# An antibody Fv against PqqD, substitution by substitution

Our target is coenzyme PQQ synthesis protein D (PqqD) from Chitinophaga: MSESVQTSLCKETIVRRNERNFLVSRIGEEVVLMDIHNGQYIGLNAVGSAIWEKLEQPVAIHDVVNALMQEYAISMQLCEQETLLFLQKMMQHRMLIVD

Our starting design is an antibody Fv, with a heavy and a light chain: VH: QVQLVQSGAEVKKPGASVKVSCKASGYTFTAFKMHWVRQAPGQGLEWMGWINPKSGDTNYAQKVQGRVTMTADTSTSTAYMDLRSLRSDDTAVYYCARDGIVPGWTVWGQGTTVTVSS VL: DIVMTQTPLSLSVTPGQPASISCKSSQSVVGSDGDDALYWYLQKPGQPPQLLIYEASNRYSGVPDRFSGSGSGTDFTLKISRVEAEDVGIYYCMQDKESPYTFGQGTKVEIK

This is the structural model for those sequences.
């Protein structure tokens, strides 16, 4: 049985982080979020934490990718592909707002 | 292009040491942890440990604790795995593998064959 | 240590037919974020392993959609809907829920 339309992320999509319902802390460079409703916590690795920090204000995904490329010297194709996958994971955990 | 290039094959005697290198290119070396995985002939994969190249922190599998040292040279973007007191059952192909932005090890070196024999 | 057990250890498949590989962990591999810390790698002949599936069910970039992962907790399955010649190799499940990170024994997939 087909299910409902899921929000698609593409490089033009404007996103920002969703801090509601999370306690956010930082251990060194790495961000840790605790969901205040279910007690789950989500640790972000160094690159994931860098993405989180770039999402404080609404931003197009391609601008996040461009900033990561400059910061991490990663090829455009690989950086875009993995960043989109990471942002999809954030959306699944309600850590991302799509404007 | 992201790439991990490992040092060449080694033949060693029991009791010796081997140091395998893994040179990274095409990305910021310090941004990702590096794992070491080995595979004995005809056998499965065995995780040996990881290093965080930025901090130098390591985590070793207990089976190799005390015999292994993993290091990273940020000036050459090269990770190293040094295995000491070699035994014949250390004969394997040794791989370096980098963490991805997503969970999982998304980039692997070509492997380094280490043979330990009398 | 979390023991990962794969079945079967060997499959011989007619081209175009499906394949299914089971992976069972000795304890839960559910991480603190509620996602399964379970991965599938393919090692083609003469090559290093390559990531196929992360967190039980997510296809990595460039992986054909004939590959699908499912399961949760301790029981996981990798399915190939139509096996092709390029799918030959050894498939490994792996957990990174806790150190030491451990692999299953591998499942060799061959074309007959």

Let's look at the site. The heavy chain meets a largely helical surface, where heavy F32 and I101 lie against a hydrophobic patch made by target V47, I74 and F86, with the acidic target E82 close by. The light chain pairs its CDR-L1 backbone with a target strand at Y41, and gathers the carboxylates of light D33, D35 and E55 around target K89. Numbering is sequential along each chain.

Structures and binding changes alike come from a prediction model's assessment of each variant's interface, and none is measured. Each step alters the best design so far, which we call the incumbent, and is compared with it.

## Light Y60F

We begin in CDR-L2 with light Y60F, and the predicted effect is negative. The tyrosine rests against target E82 and L85 and hydrogen-bonds to E82. Phenylalanine keeps the ring but lacks the hydroxyl, which suggests that a polar tip is useful here. The variant cannot be placed reliably on the target, so we cannot inspect its contacts. We keep the starting design.

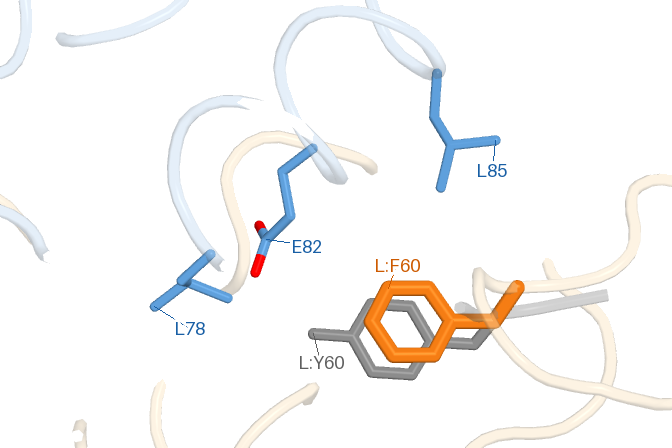
Light Y60F near target L78, E82 and L85, with the old side chain in gray, the new one in orange and target residues in blue. The close-ups each come from a single predicted structure, whose polar contacts are dashed; a bond that most other predictions lack is treated as absent in the text.

## Heavy F32L

Heavy F32L, in CDR-H1, is predicted to bind worse. Phenylalanine spans target V47 and I74. Leucine is also hydrophobic, but it is smaller and has no flat face, so it may cover that patch less well. With the variant's position uncertain, that remains an inference. Phenylalanine stays.

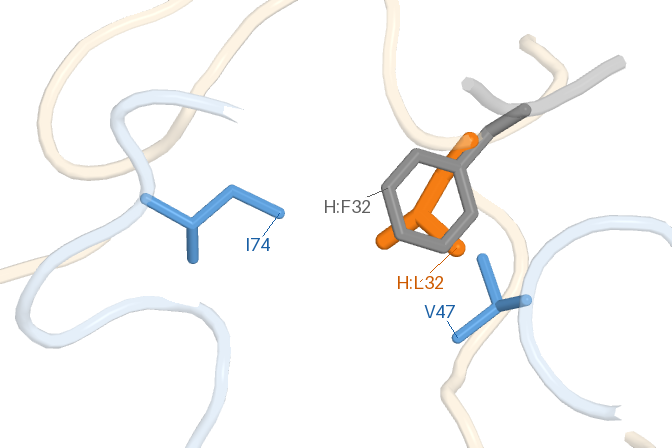
Heavy F32L beside target V47 and I74.

## Heavy T28A+T106I

Now we take a pair, heavy T28A+T106I, and predicted binding is stronger. In CDR-H1, alanine gives up threonine's side-chain hydrogen bonds to the backbone of target Y72 and A73, but keeps the main-chain bond and the packing with Y72. In CDR-H3, isoleucine settles against target E82, which threonine only grazed.

The neighbors shift too. Heavy R98 gains a salt bridge with target E82, heavy V102 reaches target F86, and light Y60 lets go of E82. The gain may come from this rearrangement, but we cannot assign it to either substitution. Both enter the incumbent.

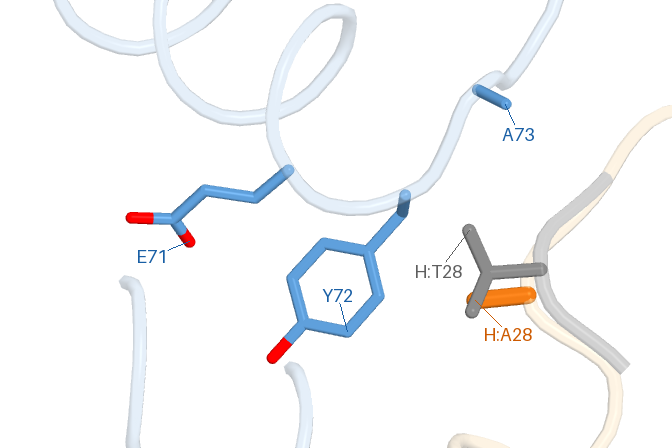
Heavy T28A with target E71, Y72 and A73.

## Light D96T

For light D96T, in CDR-L3, the predicted effect is positive. Neither residue holds a steady contact with the target. Elsewhere, though, heavy I101 now reaches target I51, and light Y60 hydrogen-bonds to target Q81. Removing the charge may therefore act indirectly, by changing how the loops sit. We carry the threonine forward.

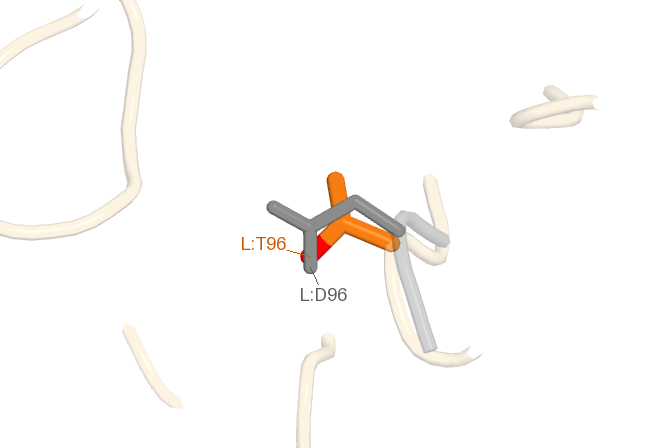
Light D96T, with no target residue close enough to draw.

## Heavy P103D + light D35Y

With heavy P103D + light D35Y, predicted binding is far weaker. Light D35 makes a salt bridge with target K89 and a hydrogen bond to target H93, and tyrosine removes its charge. Heavy P103 has no steady target contact in the incumbent, but proline may help hold CDR-H3 in shape. No reliable complex emerges, so this step cannot separate those explanations. Neither substitution is kept.

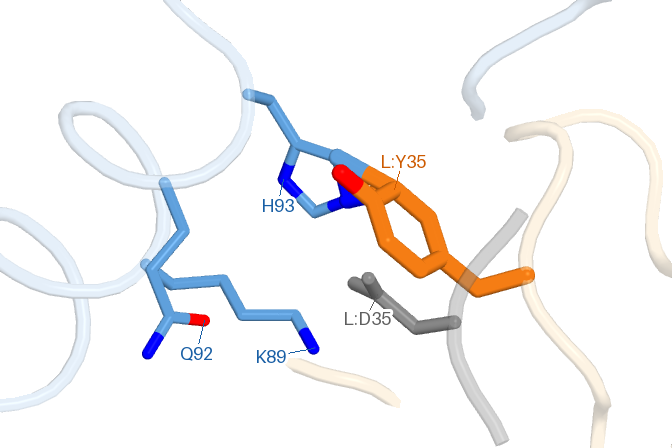
Light D35Y near target K89, Q92 and H93.

## Heavy F32V+I101H

Next comes heavy F32V+I101H, which is predicted to bind much worse. In the incumbent, heavy I101 nestles among target V47, I51, E82 and F86, while its backbone hydrogen-bonds to target N45 and E82. Heavy F32 covers the adjoining surface. Shrinking one side chain and making the other polar plausibly undoes this hydrophobic center, although the variant's placement is too uncertain to show it. We discard the pair.

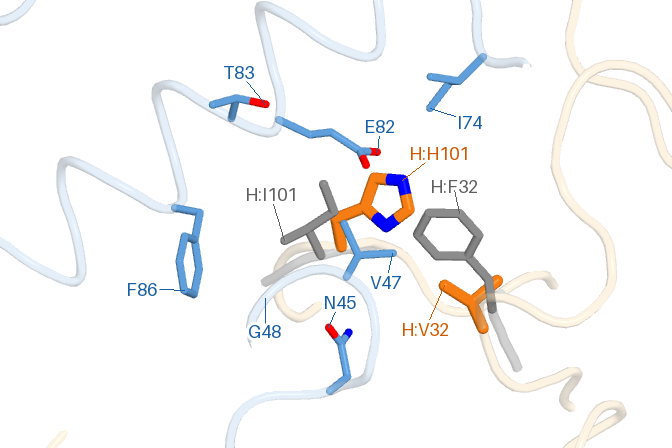
Heavy F32V+I101H among target N45, V47, G48, I74, E82, T83 and F86.

## Light D35Y

Here is light D35Y by itself, and its predicted effect is negative. Tyrosine does find contacts: it lies against target H93 and hydrogen-bonds to the backbone of target Q92, while light S32 gains packing with target Y41. These apparently fail to repay the lost salt bridge to target K89 and hydrogen bond to H93. The drop is smaller than when heavy P103D came along, suggesting that substitution had its own cost. Aspartate stays.

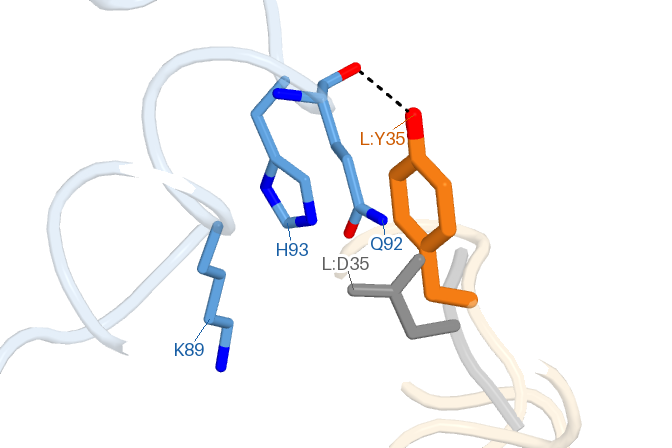
Light D35Y alongside target K89, Q92 and H93.

## Light D33T

Staying in CDR-L1, light D33T makes predicted binding far weaker. The aspartate pairs its backbone with target Y41, lies against target I42 and forms a salt bridge with target K89. Threonine both removes the charge and branches right next to the backbone, which could disturb the strand pairing. We have no dependable structure to tell which matters, and the incumbent stands.

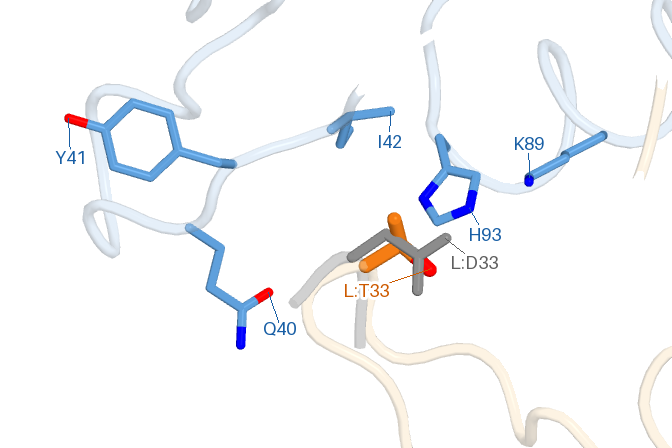
Light D33T with target Q40, Y41, I42, K89 and H93.

## Heavy G104T

Back in CDR-H3, heavy G104T is predicted to bind better. Neither glycine nor threonine steadily touches the target, so the contacts do not explain the gain. One possibility is that replacing a flexible glycine steadies the loop. This variant becomes the incumbent.

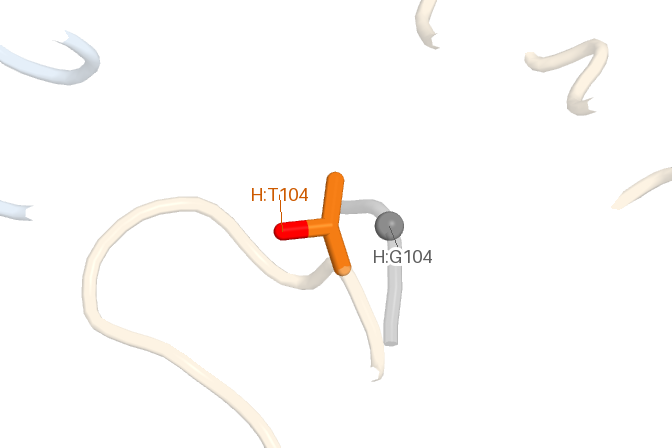
Heavy G104T, with no target residue near enough to show.

## Light E98S

Light E98S leaves predicted binding about the same. This CDR-L3 position has no lasting contact with the target before or after, so its length and charge seem to matter little at the interface. We keep the glutamate.

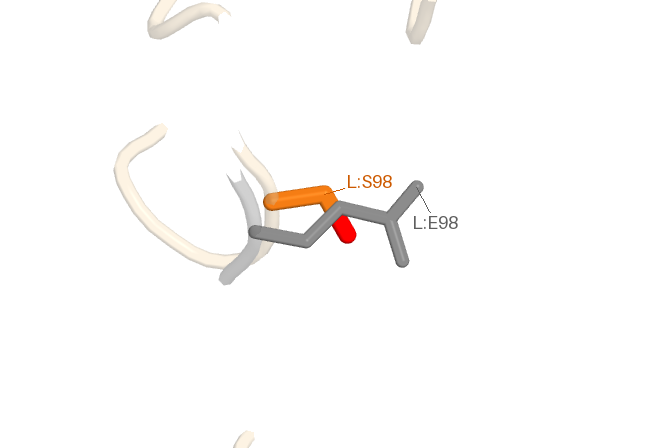
Light E98S, with no target residue within drawing range.

## Heavy F32Y

Heavy F32Y adds just a hydroxyl, and the predicted effect is negative. Tyrosine still meets target V47 but loses target I74. Perhaps accommodating a polar tip shifts the ring off part of the patch. Taken with the leucine result, this suggests that the position favors both an aromatic shape and a nonpolar edge. Phenylalanine remains.

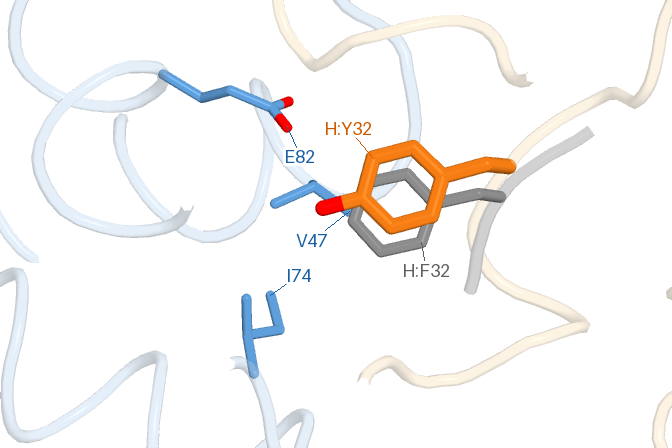
Heavy F32Y beside target V47, I74 and E82.

## Heavy A28L + light S61L

With heavy A28L + light S61L, the predicted effect is neutral. Heavy L28 makes the same backbone bond and packing with target Y72 that alanine does. Light L61 leans on target Q81, which serine only brushes. The added bulk brings no evident net benefit, so the incumbent is unchanged.

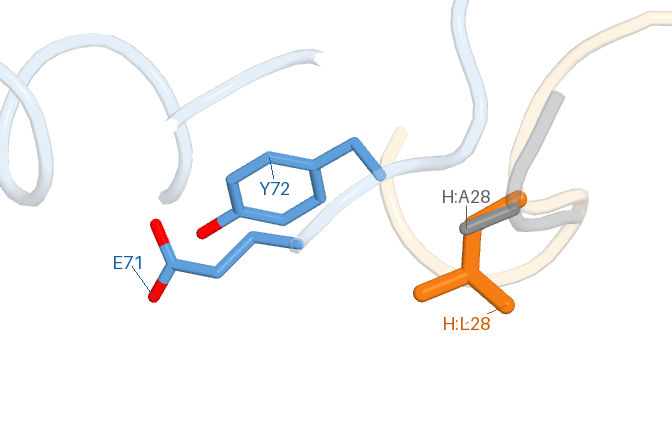
Heavy A28L next to target E71 and Y72.

## Heavy W105M

Heavy W105M trades a bulky ring in CDR-H3 for a flexible chain, and predicted binding is stronger. Neither residue engages the target steadily. However, heavy P103 takes over from heavy V102 against target L85, and light Y60 loses its hydrogen bond to target Q81. We can infer that the slimmer side chain lets the loop settle differently. Methionine joins the incumbent.

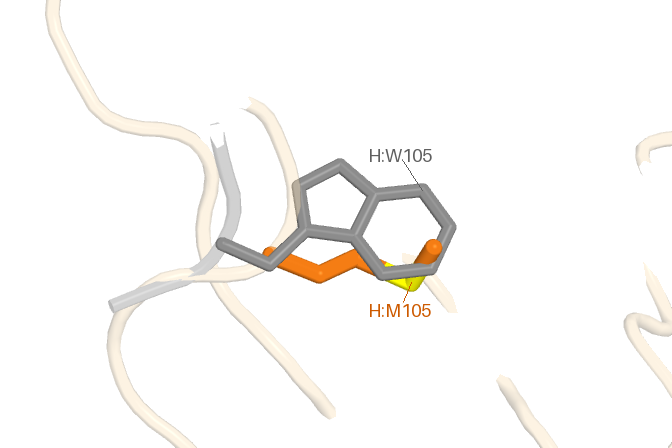
Heavy W105M, with no target residue close enough to appear.

## Heavy Y27M

In CDR-H1, heavy Y27M is predicted to bind about as well as the incumbent. Tyrosine only skims target Y72, A73 and I74, and methionine skims just A73. Next door, heavy A28 loses its backbone bond to target Y72 at no apparent cost, so this edge seems tolerant. We stay with tyrosine.

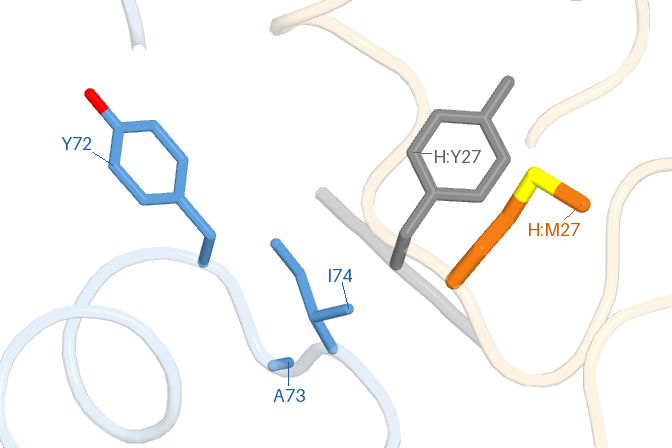
Heavy Y27M near target Y72, A73 and I74.

## Light D33Y+G34A

For light D33Y+G34A, the predicted effect is strongly negative. Tyrosine spreads along target Y41, I42 and G43 and hydrogen-bonds to the G43 backbone, while alanine meets target Q40. But light position 33 loses its backbone pairing with Y41 and its salt bridge to target K89. Light S32 also loses a hydrogen bond to the Y41 backbone, and light E55 loses its packing with K89.

The new packing seems a poor exchange for the original polar network, though we cannot divide the cost between the substitutions. Both are dropped.

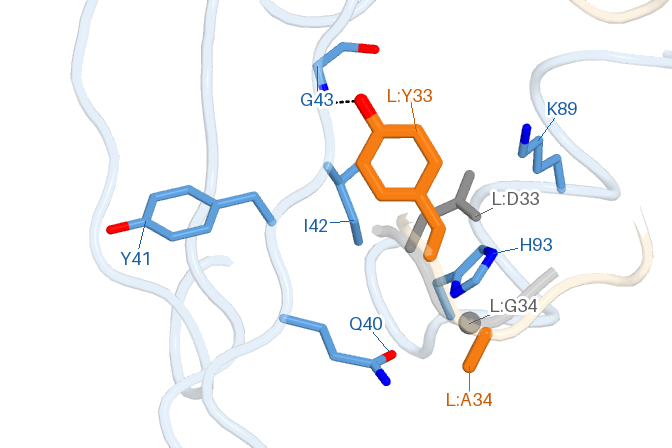
Light D33Y+G34A with target Q40, Y41, I42, G43, K89 and H93.

## Light G31A

Light G31A adds a methyl group to the same loop, and predicted binding hardly moves. Neither residue has a steady target contact. Nearby, light D33 gains packing with target H93, without a noticeable benefit. The incumbent keeps its glycine.

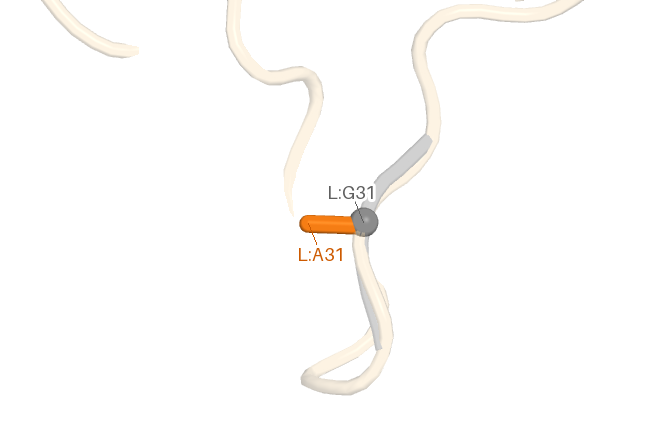
Light G31A, with no target residue near enough to draw.

## Light D33N+S61G

Now consider light D33N+S61G, where predicted binding is essentially unchanged. Asparagine loses the salt bridge to target K89, but preserves the backbone pairing with target Y41 and rests against target I42 and H93. Glycine largely withdraws from target Q81, while light Y60 regains a hydrogen bond to it.

Compare this with threonine and tyrosine at light position 33. An aspartate-like shape that supports strand pairing may matter more than the charge, although the two substitutions here could be offsetting each other. Neither is adopted.

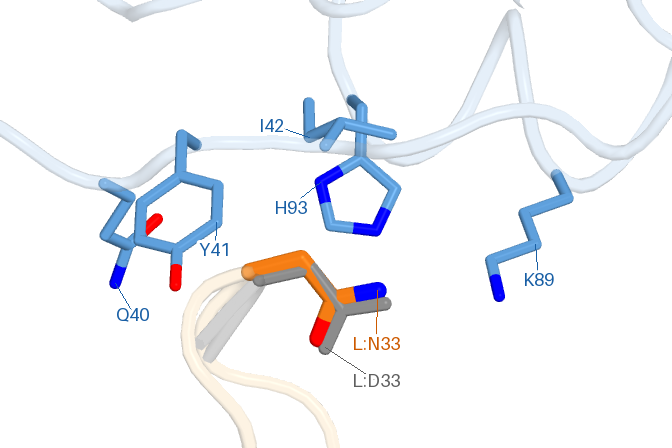
Light D33N among target Q40, Y41, I42, K89 and H93.

## Heavy G26N

Heavy G26N, in CDR-H1, has no clear predicted effect. Glycine makes glancing contact with target A73, I74 and S75, and asparagine does so with A73 and I74. Packing is lost between heavy V2 and target L78, heavy I106 and target E82, and light S61 and target Q81. The contacts do not explain why those losses cost so little. The incumbent stays.

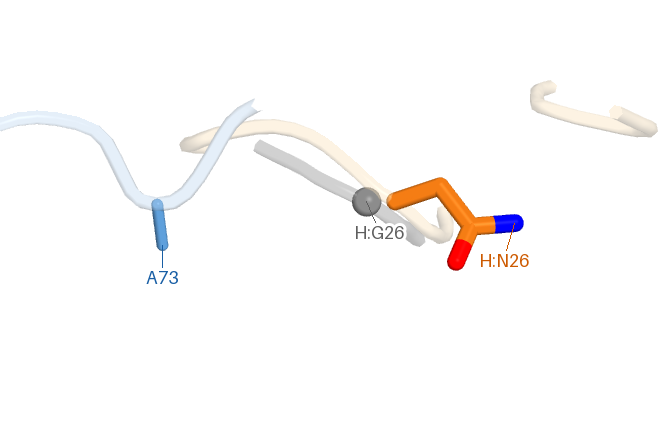
Heavy G26N beside target A73.

## Heavy T28A+G104T+W105M+T106I + light D96T

That brings us to the best design overall, the incumbent since heavy W105M: VH: QVQLVQSGAEVKKPGASVKVSCKASGYAFTAFKMHWVRQAPGQGLEWMGWINPKSGDTNYAQKVQGRVTMTADTSTSTAYMDLRSLRSDDTAVYYCARDGIVPTMIVWGQGTTVTVSS VL: DIVMTQTPLSLSVTPGQPASISCKSSQSVVGSDGDDALYWYLQKPGQPPQLLIYEASNRYSGVPDRFSGSGSGTDFTLKISRVEAEDVGIYYCMQTKESPYTFGQGTKVEIK

It is predicted to bind far better than the starting design, and its interface is modelled with confidence. Notice that light T96, heavy T104 and heavy M105 each improve the prediction without steadily touching the target.

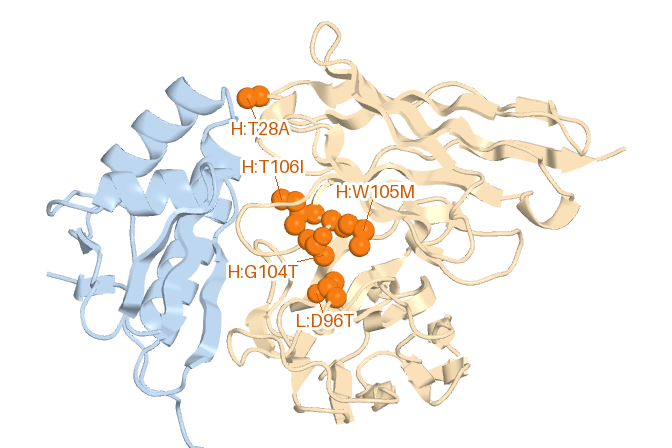
The whole final complex, with the target in pale blue, the binder in pale orange and side chains that differ from the start as orange spheres.

So what does this target want from a binder? On the heavy chain, the predictions favor close hydrophobic cover for target V47, I51, I74 and F86. That means phenylalanine at heavy 32, supported in this design by the aliphatic heavy I101 and V102, with the CDR-H3 backbone hydrogen-bonding to target N45 and E82. Around that center they favor threonine at heavy 104 and light 96, methionine at heavy 105, and heavy A28 together with I106.

On the light chain, they favor polar contacts. Light S32 and D33 pair with the backbone of target Y41, and position 33 appears to need the shape of aspartate or asparagine. The acidic light D35 and E55 meet target K89. Light 60 does better as tyrosine than as phenylalanine, although its hydrogen-bonding partner varies and is sometimes absent.

The predictions argue against shrinking heavy F32 or giving it a hydroxyl, against a beta-branched or bulky residue at light 33, and against trading the light D35 carboxylate for a ring. Histidine at heavy 101 and aspartate at heavy 103 also look unfavorable, though each appears only in a pair. Overall, they favor preserving the hydrophobic center and the strand pairing while adjusting the loop residues that support them.